The target is a DUF3299 domain-containing protein from Betaproteobacteria, possibly just one domain of it: MRPALPSIAPISRRLLTGLALALLSLGALAQGSKAADYPEIQWEELVPRDWNPADSFRDLQHLAGLPDSDDRVQELYDRMRKVWDEAPTVPQLEGKAVKIPGFIVPLEGNANGLREFLLVPYFGACIHTPPPPANQIILVRSKTPLKGFETMSAVWVSGTLGRERKGSDMGVSGYSLQAARVVKYTGK

Its site combines a helical surface with loops rich in proline and aromatic residues. The starting design is an 87-residue, three-helix minibinder: MSREERRERAEELLAELKELTEEADAIIEQLEAMEPGEDPELREELLDELDDLYDQMFEIVNQFSPSPLYQALMTRRIKRKTRRKFQ

Computed backbone of the complex, before any changes:
């Protein structure tokens, strides 16, 4: 009943651009005088220009009306997850020094702090809402354990971006980042 | 729409998403605190409210997603999984 297929148009690159700009612009204002060698990058820059997954699902919309118990729907779910997990990355970003804001999804840590986490572009991703595509998830590694960061903490992460596809219980990341600095996003 | 206006709209959407997520967590906490067989009418009412919250979160997330179909189906799966856990 309630979960009718949404009639909302697919998110365009403009909407992703606008949201990433909003987050980056607030971060830039808060950190605009930083002298670091980590230029700010936007989440939409992580998406290849010619990739449009909405086209991959257009011919499958008729299956959305079937109940979740139907085997065809299960196969559709598996295929859609595969498309998402296999979302392409931008080759030119390999090895780039970047700064990007996002929300923490903890993966690995100990009593001394957090050492691995996913960075995602919006609150609740991977936890209460489906994971974003793999090109919108960054696996962040920190040699120094991080203290004072919890699930969905808003942060700036600065470091060296790499193209590394890795699965976890929380989703598949298409990028990794060796963190040089992780600071709370105070935007205001 | 200017860059400033886009940024402000995005901030509003992200803040709303955070509020909805916190509300869903509060309902889940109530459901976890209920003993088996306790007040089945309240349990169903809480699950209905949780379904509504997931739908609202989906509407926001869909504005960030390149595929409304993916978001709709995965949201439906999350709602089903959540009901199975508490029923």
């Amino acid at each position: 009943m309630r979960p009718a297929l949404p009639s909302i148009a697919p998110i365009s690159r403009r909407l992703l651009t606008g949201l990433a700009l909003a987050l980056l612009s607030l971060g830039a204002l808060a950190q605009g005088s930083k002298a670091a060698d980590y230029p700010e990058i936007q989440w939409e820059e992580l998406v290849p220009r010619d990739w449009n997954p909405a086209d991959s699902f257009r011919d499958l919309q008729h299956l959305a009306g079937l109940p979740d118990s139907d085997d065809r729907v299960q196969e559709l779910y598996d295929r859609m997850r595969k498309v998402w997990d296999e979302a392409p990355t931008v080759p030119q970003l390999e090895g780039k020094a970047v700064k990007i804001p996002g929300f923490i999804v903890p993966l690995e840590g100990n009593a001394n702090g957090l050492r691995e986490f996913l960075l995602v572009p919006y609150f609740g991703a991977c936890i209460h809402t489906p994971p974003p595509p793999a090109n919108q998830i960054i696996l962040v590694r920190s040699k120094t354990p991080l203290k004072g960061f919890e699930t969905m903490s808003a942060v700036w992460v600065s470091g060296t971006l790499g193209r590394e596809r890795k699965g976890s219980d929380m989703g598949v990341s298409g990028y990794s980042l060796q963190a040089a600095r992780v600071v709370k996003y105070t935007g205001k | 729409m200017s860059r400033e206006e886009r940024r402000e709209r995005a901030e509003e959407l992200l803040a709303e998403l955070k509020e909805l997520t916190e509300e869903a967590d509060a309902i889940i906490e109530q459901l976890e605190a209920m003993e088996p067989g306790e007040d089945p009418e309240l349990r169903e009412e809480l699950l209905d409210e949780l379904d509504d919250l997931y739908d609202q979160m989906f509407e926001i997330v869909n504005q960030f997603s390149p595929s409304p179909l993916y978001q709709a189906l995965m949201t439906r799966r999350i709602k089903r999984k959540t009901r199975r856990k508490f029923q």

All structures and binding outcomes here come from computed models of the complex, not from measurements. Each candidate carries a mutation in the reference, the best binder so far, and is compared with it.

Binder Asp48, in helix 2, has no steady target contact. Does predicted binding get worse or better with Asp48→Ala? Most likely neither, so the reference stays. Alanine finds no steady partner either, although the pose shifts and binder Arg76 stops packing against target Asp68.

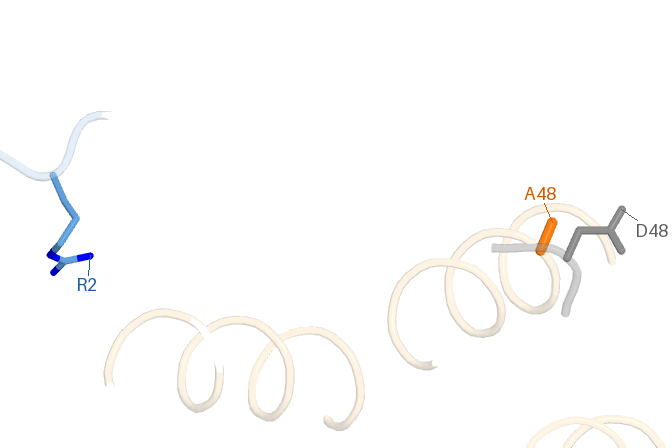
Asp48→Ala is shown with target Arg2, the old side chain in gray, the new one in orange and the target in blue. Each close-up shows one of several predicted models, with close polar atoms joined by dashes; the description keeps to bonds found in a majority of the models.

Binder Phe64, in helix 2, rests against target Leu19. Is predicted binding lower or higher after Phe64→Leu? Essentially the same, and phenylalanine stays. Leucine has no steady contact. In the shifted pose, binder Tyr70 gains a hydrogen bond to the backbone of target Pro131 while binder Leu73 loses its backbone bond to target Tyr77, so gains may offset losses.

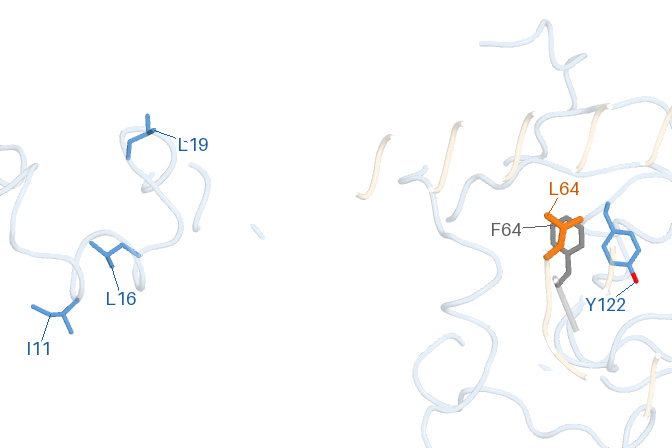
Phe64→Leu is shown with target Ile11, Leu16, Leu19 and Tyr122.

Binder Pro68, at the start of helix 3, grazes target Ala9. Should Pro68→Met be prioritized when choosing binders to make? No, predicted binding falls. This candidate cannot be placed confidently on the target, so its contacts are uncertain. Proline's rigidity may help set the beginning of the helix.

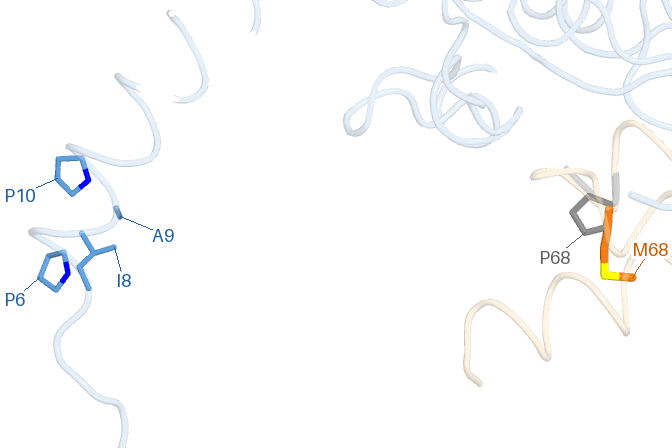
Pro68→Met is shown with target Pro6, Ile8, Ala9 and Pro10.

Binder Thr21, in helix 1, lies against target Phe123 and His128. Does Thr21→Asn weaken or strengthen predicted binding? It strengthens it greatly, and this candidate becomes the reference. Asparagine keeps both partners, while binder Ala24 and Tyr54 now meet target His128, Tyr54 with a hydrogen bond. Replacing threonine, which branches next to the backbone, may let both helices settle around the histidine.

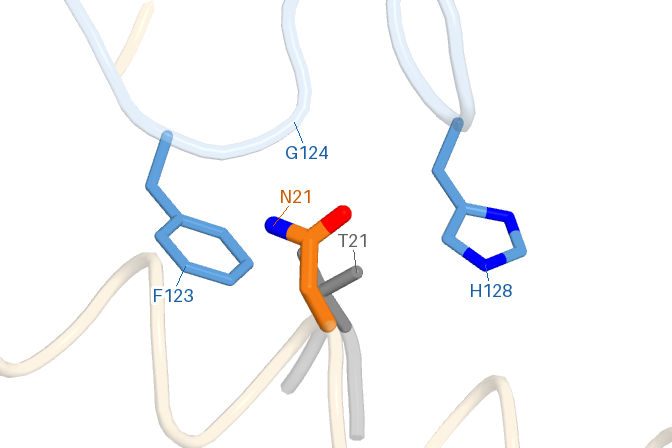
Thr21→Asn is shown with target Phe123, Gly124 and His128.

Binder Arg80, in helix 3, forms a salt bridge with target Asp68. Is binding expected to get worse or better with Arg80→Glu? Most likely neither, and arginine stays. Glutamate puts like charges close together, and binder Pro66 loses touch with target Pro133. The tolerance suggests that this salt bridge contributes little.

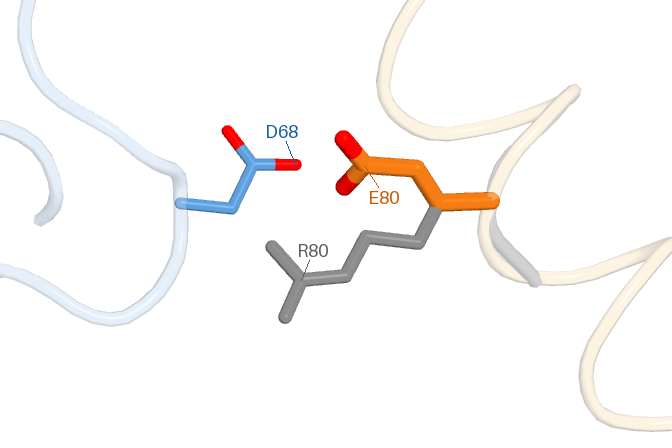
Arg80→Glu is shown with target Asp68, the old binder overlaid on the new pose.

Binder Val61, in helix 2, sits against target Tyr122 and Thr129. Is modelled binding lower or higher after Val61→Ile? Much lower, so valine stays. Isoleucine touches the same pair, but binder Ala24 and Tyr54 lose their contacts with target His128. One extra carbon may be enough to wedge the binder away from this loop.

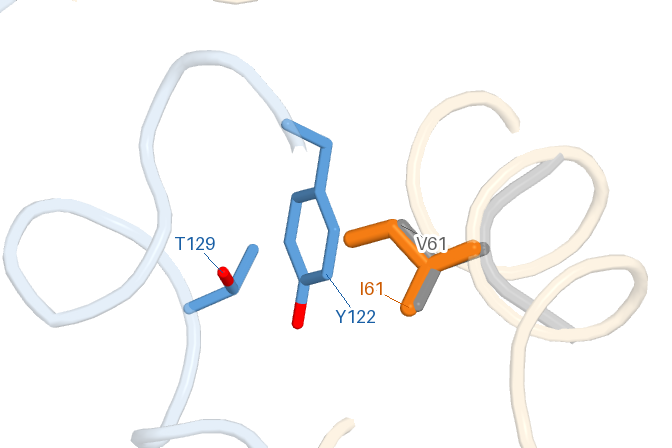
Val61→Ile is shown with target Tyr122 and Thr129, the old binder overlaid on the new pose.

Binder Arg7, in helix 1, only brushes target Tyr185. Does Arg7→Lys deserve priority? Not particularly, since predicted binding is unchanged, and the reference stays. Lysine keeps the positive charge and makes a similarly faint contact, with target Gly187, which probably explains the indifference.

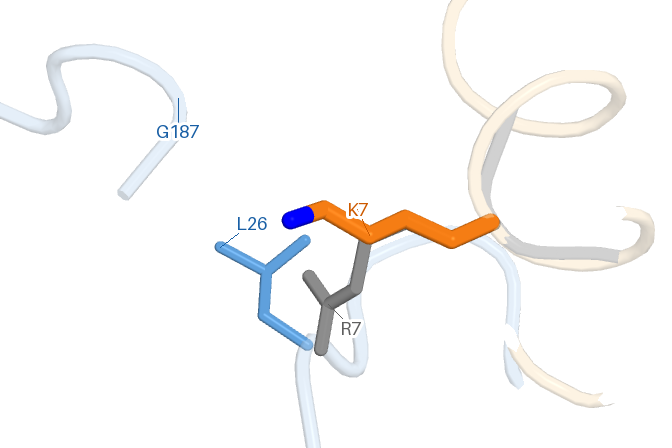
Arg7→Lys is shown with target Leu26 and Gly187, the old binder overlaid on the new pose.

Binder Met74, in helix 3, contacts target Tyr77 and Pro130. Does Met74→Ile weaken or strengthen computed binding? It weakens it sharply, so methionine stays. Isoleucine reaches only Pro130. Binder Phe58 gains contact with target Thr129 and Pro130, but binder Tyr54 and Met57 lose target His128 and Thr129, respectively. A long, flexible side chain seems better able to span the target's helix and loop.

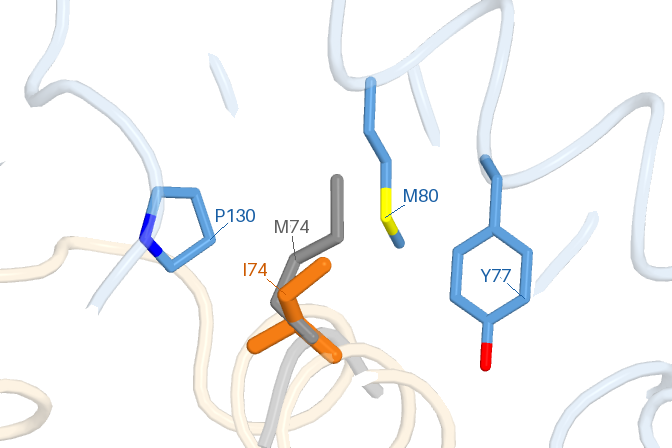
Met74→Ile is shown with target Tyr77, Met80 and Pro130.

Binder Gln71, in helix 3, lightly touches target Pro130. Does predicted binding get worse or better with Gln71→His? Worse, most likely, and glutamine stays. Histidine skims target Trp84, Tyr122 and Pro130 without packing firmly. These contacts do not explain the decline.

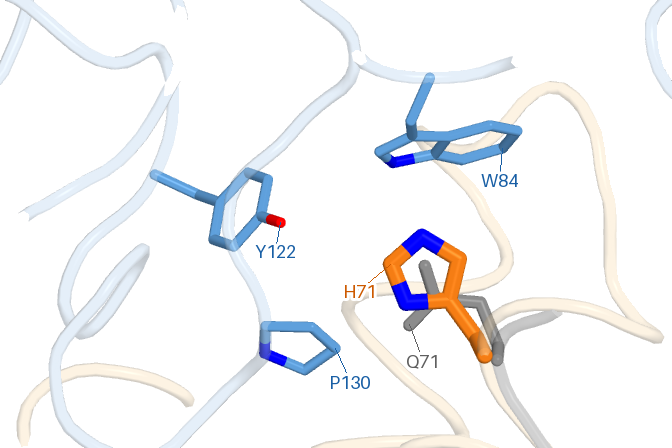
Gln71→His is shown with target Trp84, Tyr122 and Pro130.

Binder Asn21 lies against target Phe123 and His128. Is predicted binding lower or higher after Asn21→Phe? Far lower, so asparagine stays. The ring keeps both partners and also reaches target Gly124 and Ile127. Touching more residues need not mean fitting better, and this bulky side chain probably crowds the loop.

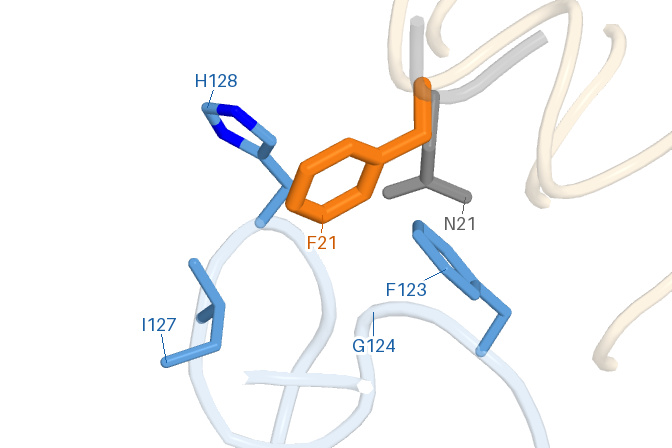
Asn21→Phe is shown with target Phe123, Gly124, Ile127 and His128.

Binder Arg7 still has just its glancing contact with target Tyr185. Should Arg7→His move up the list of binders to make? There is no particular reason, as predicted binding holds steady, and arginine stays. Histidine settles against target Leu23 and Leu26, contacts that apparently bring no net benefit.

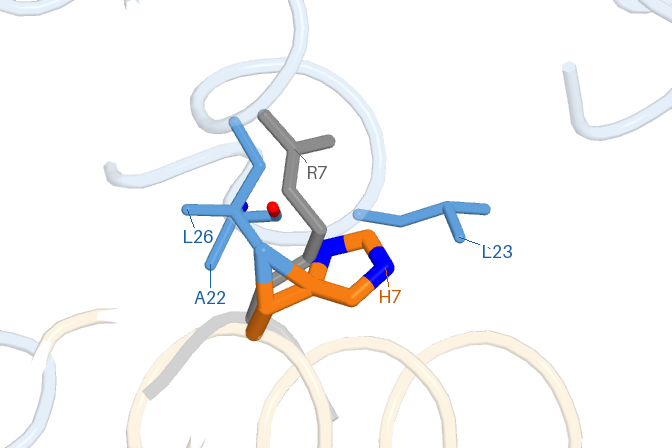
Arg7→His is shown with target Ala22, Leu23 and Leu26, the old binder overlaid on the new pose.

With binder Asn21 resting on target Phe123 and His128, does Asn21→Ala weaken or strengthen modelled binding? It weakens it, and the reference stays. Alanine touches both residues, but target His128 loses its contact with binder Ala24 and its hydrogen bond with binder Tyr54. Since threonine and phenylalanine also trail asparagine, the position seems to favor that amide's particular size, shape and polarity.

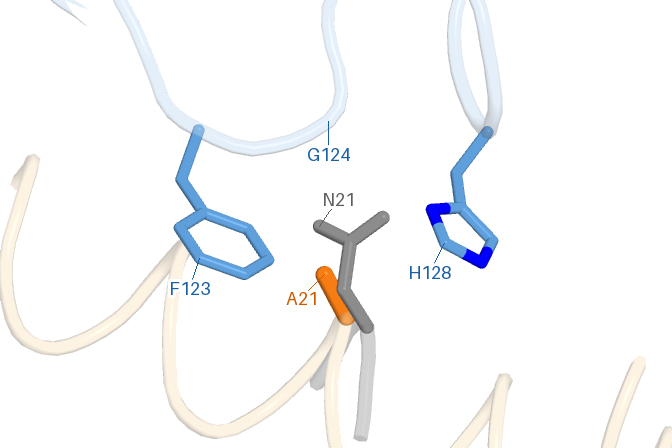
Asn21→Ala is shown with target Phe123, Gly124 and His128.

Binder Leu17, in helix 1, presses against target Tyr122 and Phe123. Is binding expected to get worse or better with Leu17→Ile? Worse, most likely, so leucine stays. Isoleucine scarcely reaches either residue. It has the same atoms as leucine, but branching nearer the backbone probably leaves less bulk where the aromatic pair can meet it.

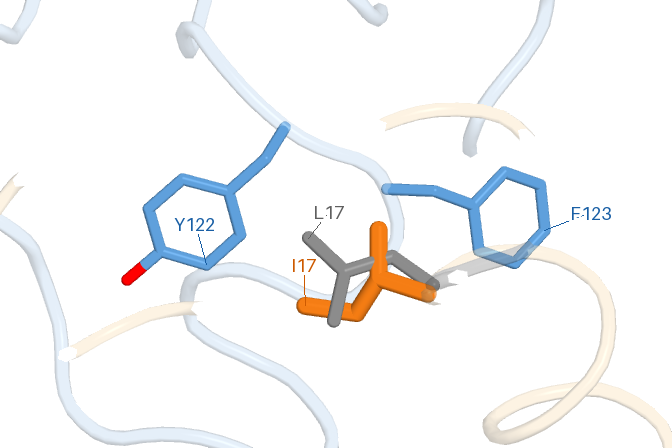
Leu17→Ile is shown with target Tyr122 and Phe123, the old binder overlaid on the new pose.

Binder Leu14, in helix 1, contacts target Phe103 and Tyr122. Is predicted binding lower or higher after Leu14→Asn? Higher, and this candidate becomes the reference. Asparagine keeps both contacts and adds a hydrogen bond to the backbone of target Phe123, which leucine's side chain cannot make. That bond plausibly drives the gain. Elsewhere, binder Arg3 meets target Gln42, while binder Tyr54 loses its hydrogen bond to target His128.

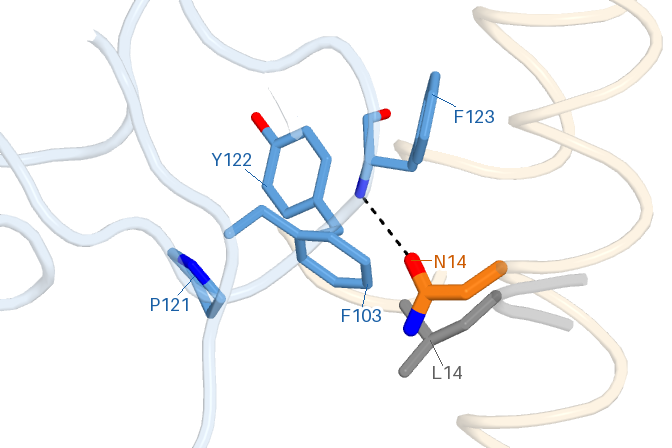
Leu14→Asn is shown with target Phe103, Pro121, Tyr122 and Phe123.

Binder Ser65, in the loop between helices 2 and 3, grazes target Trp84. Should Ser65→Ile be prioritized? Yes, predicted binding rises, and this candidate becomes the reference. Isoleucine nestles against target Tyr122, Pro132, Pro133 and Gln136, probably covering a largely nonpolar patch that serine is too small to fill. Among other shifts, binder Phe58 gains target Thr129 and Pro130, while binder Pro66 loses target Pro53 and Trp84.

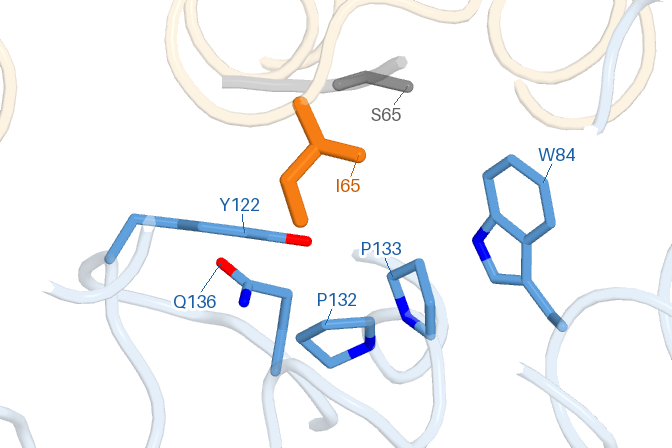
Ser65→Ile is shown with target Trp84, Tyr122, Pro132, Pro133 and Gln136.

The best design overall carries Leu14→Asn + Thr21→Asn + Ser65→Ile. Its interface is modelled confidently, and it is predicted to bind far better than the start. Its sequence is: MSREERRERAEELNAELKELNEEADAIIEQLEAMEPGEDPELREELLDELDDLYDQMFEIVNQFIPSPLYQALMTRRIKRKTRRKFQ

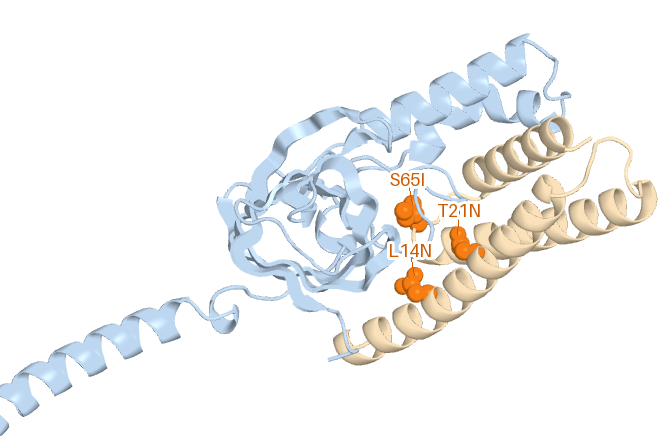
The final complex has the target in pale blue, the binder in pale orange and the side chains that differ from the start as orange spheres.

The predictions favor a binder closely fitted to the target loop running from Tyr122 to Gln136. On binder helix 1, that means asparagine at 14 for a hydrogen bond to the target backbone, leucine at 17 against the aromatic pair, and asparagine at 21 beside target His128. Further along the binder, they favor compact valine at 61, hydrophobic isoleucine at 65 and flexible methionine at 74.

Binder Leu69, Tyr70 and Leu73 cover the target's helical surface, while binder Arg76 forms a salt bridge with target Asp68, though no mutation tests these positions. Binder positions 7, 48, 64 and 80 tolerate the substitutions tried.

The models argue against isoleucine at binder positions 17, 61 and 74, against threonine, alanine or phenylalanine at 21, and against Pro68→Met and Gln71→His. Around this target loop, they reward side-chain shape and well-placed polar groups more consistently than added bulk or hydrophobicity.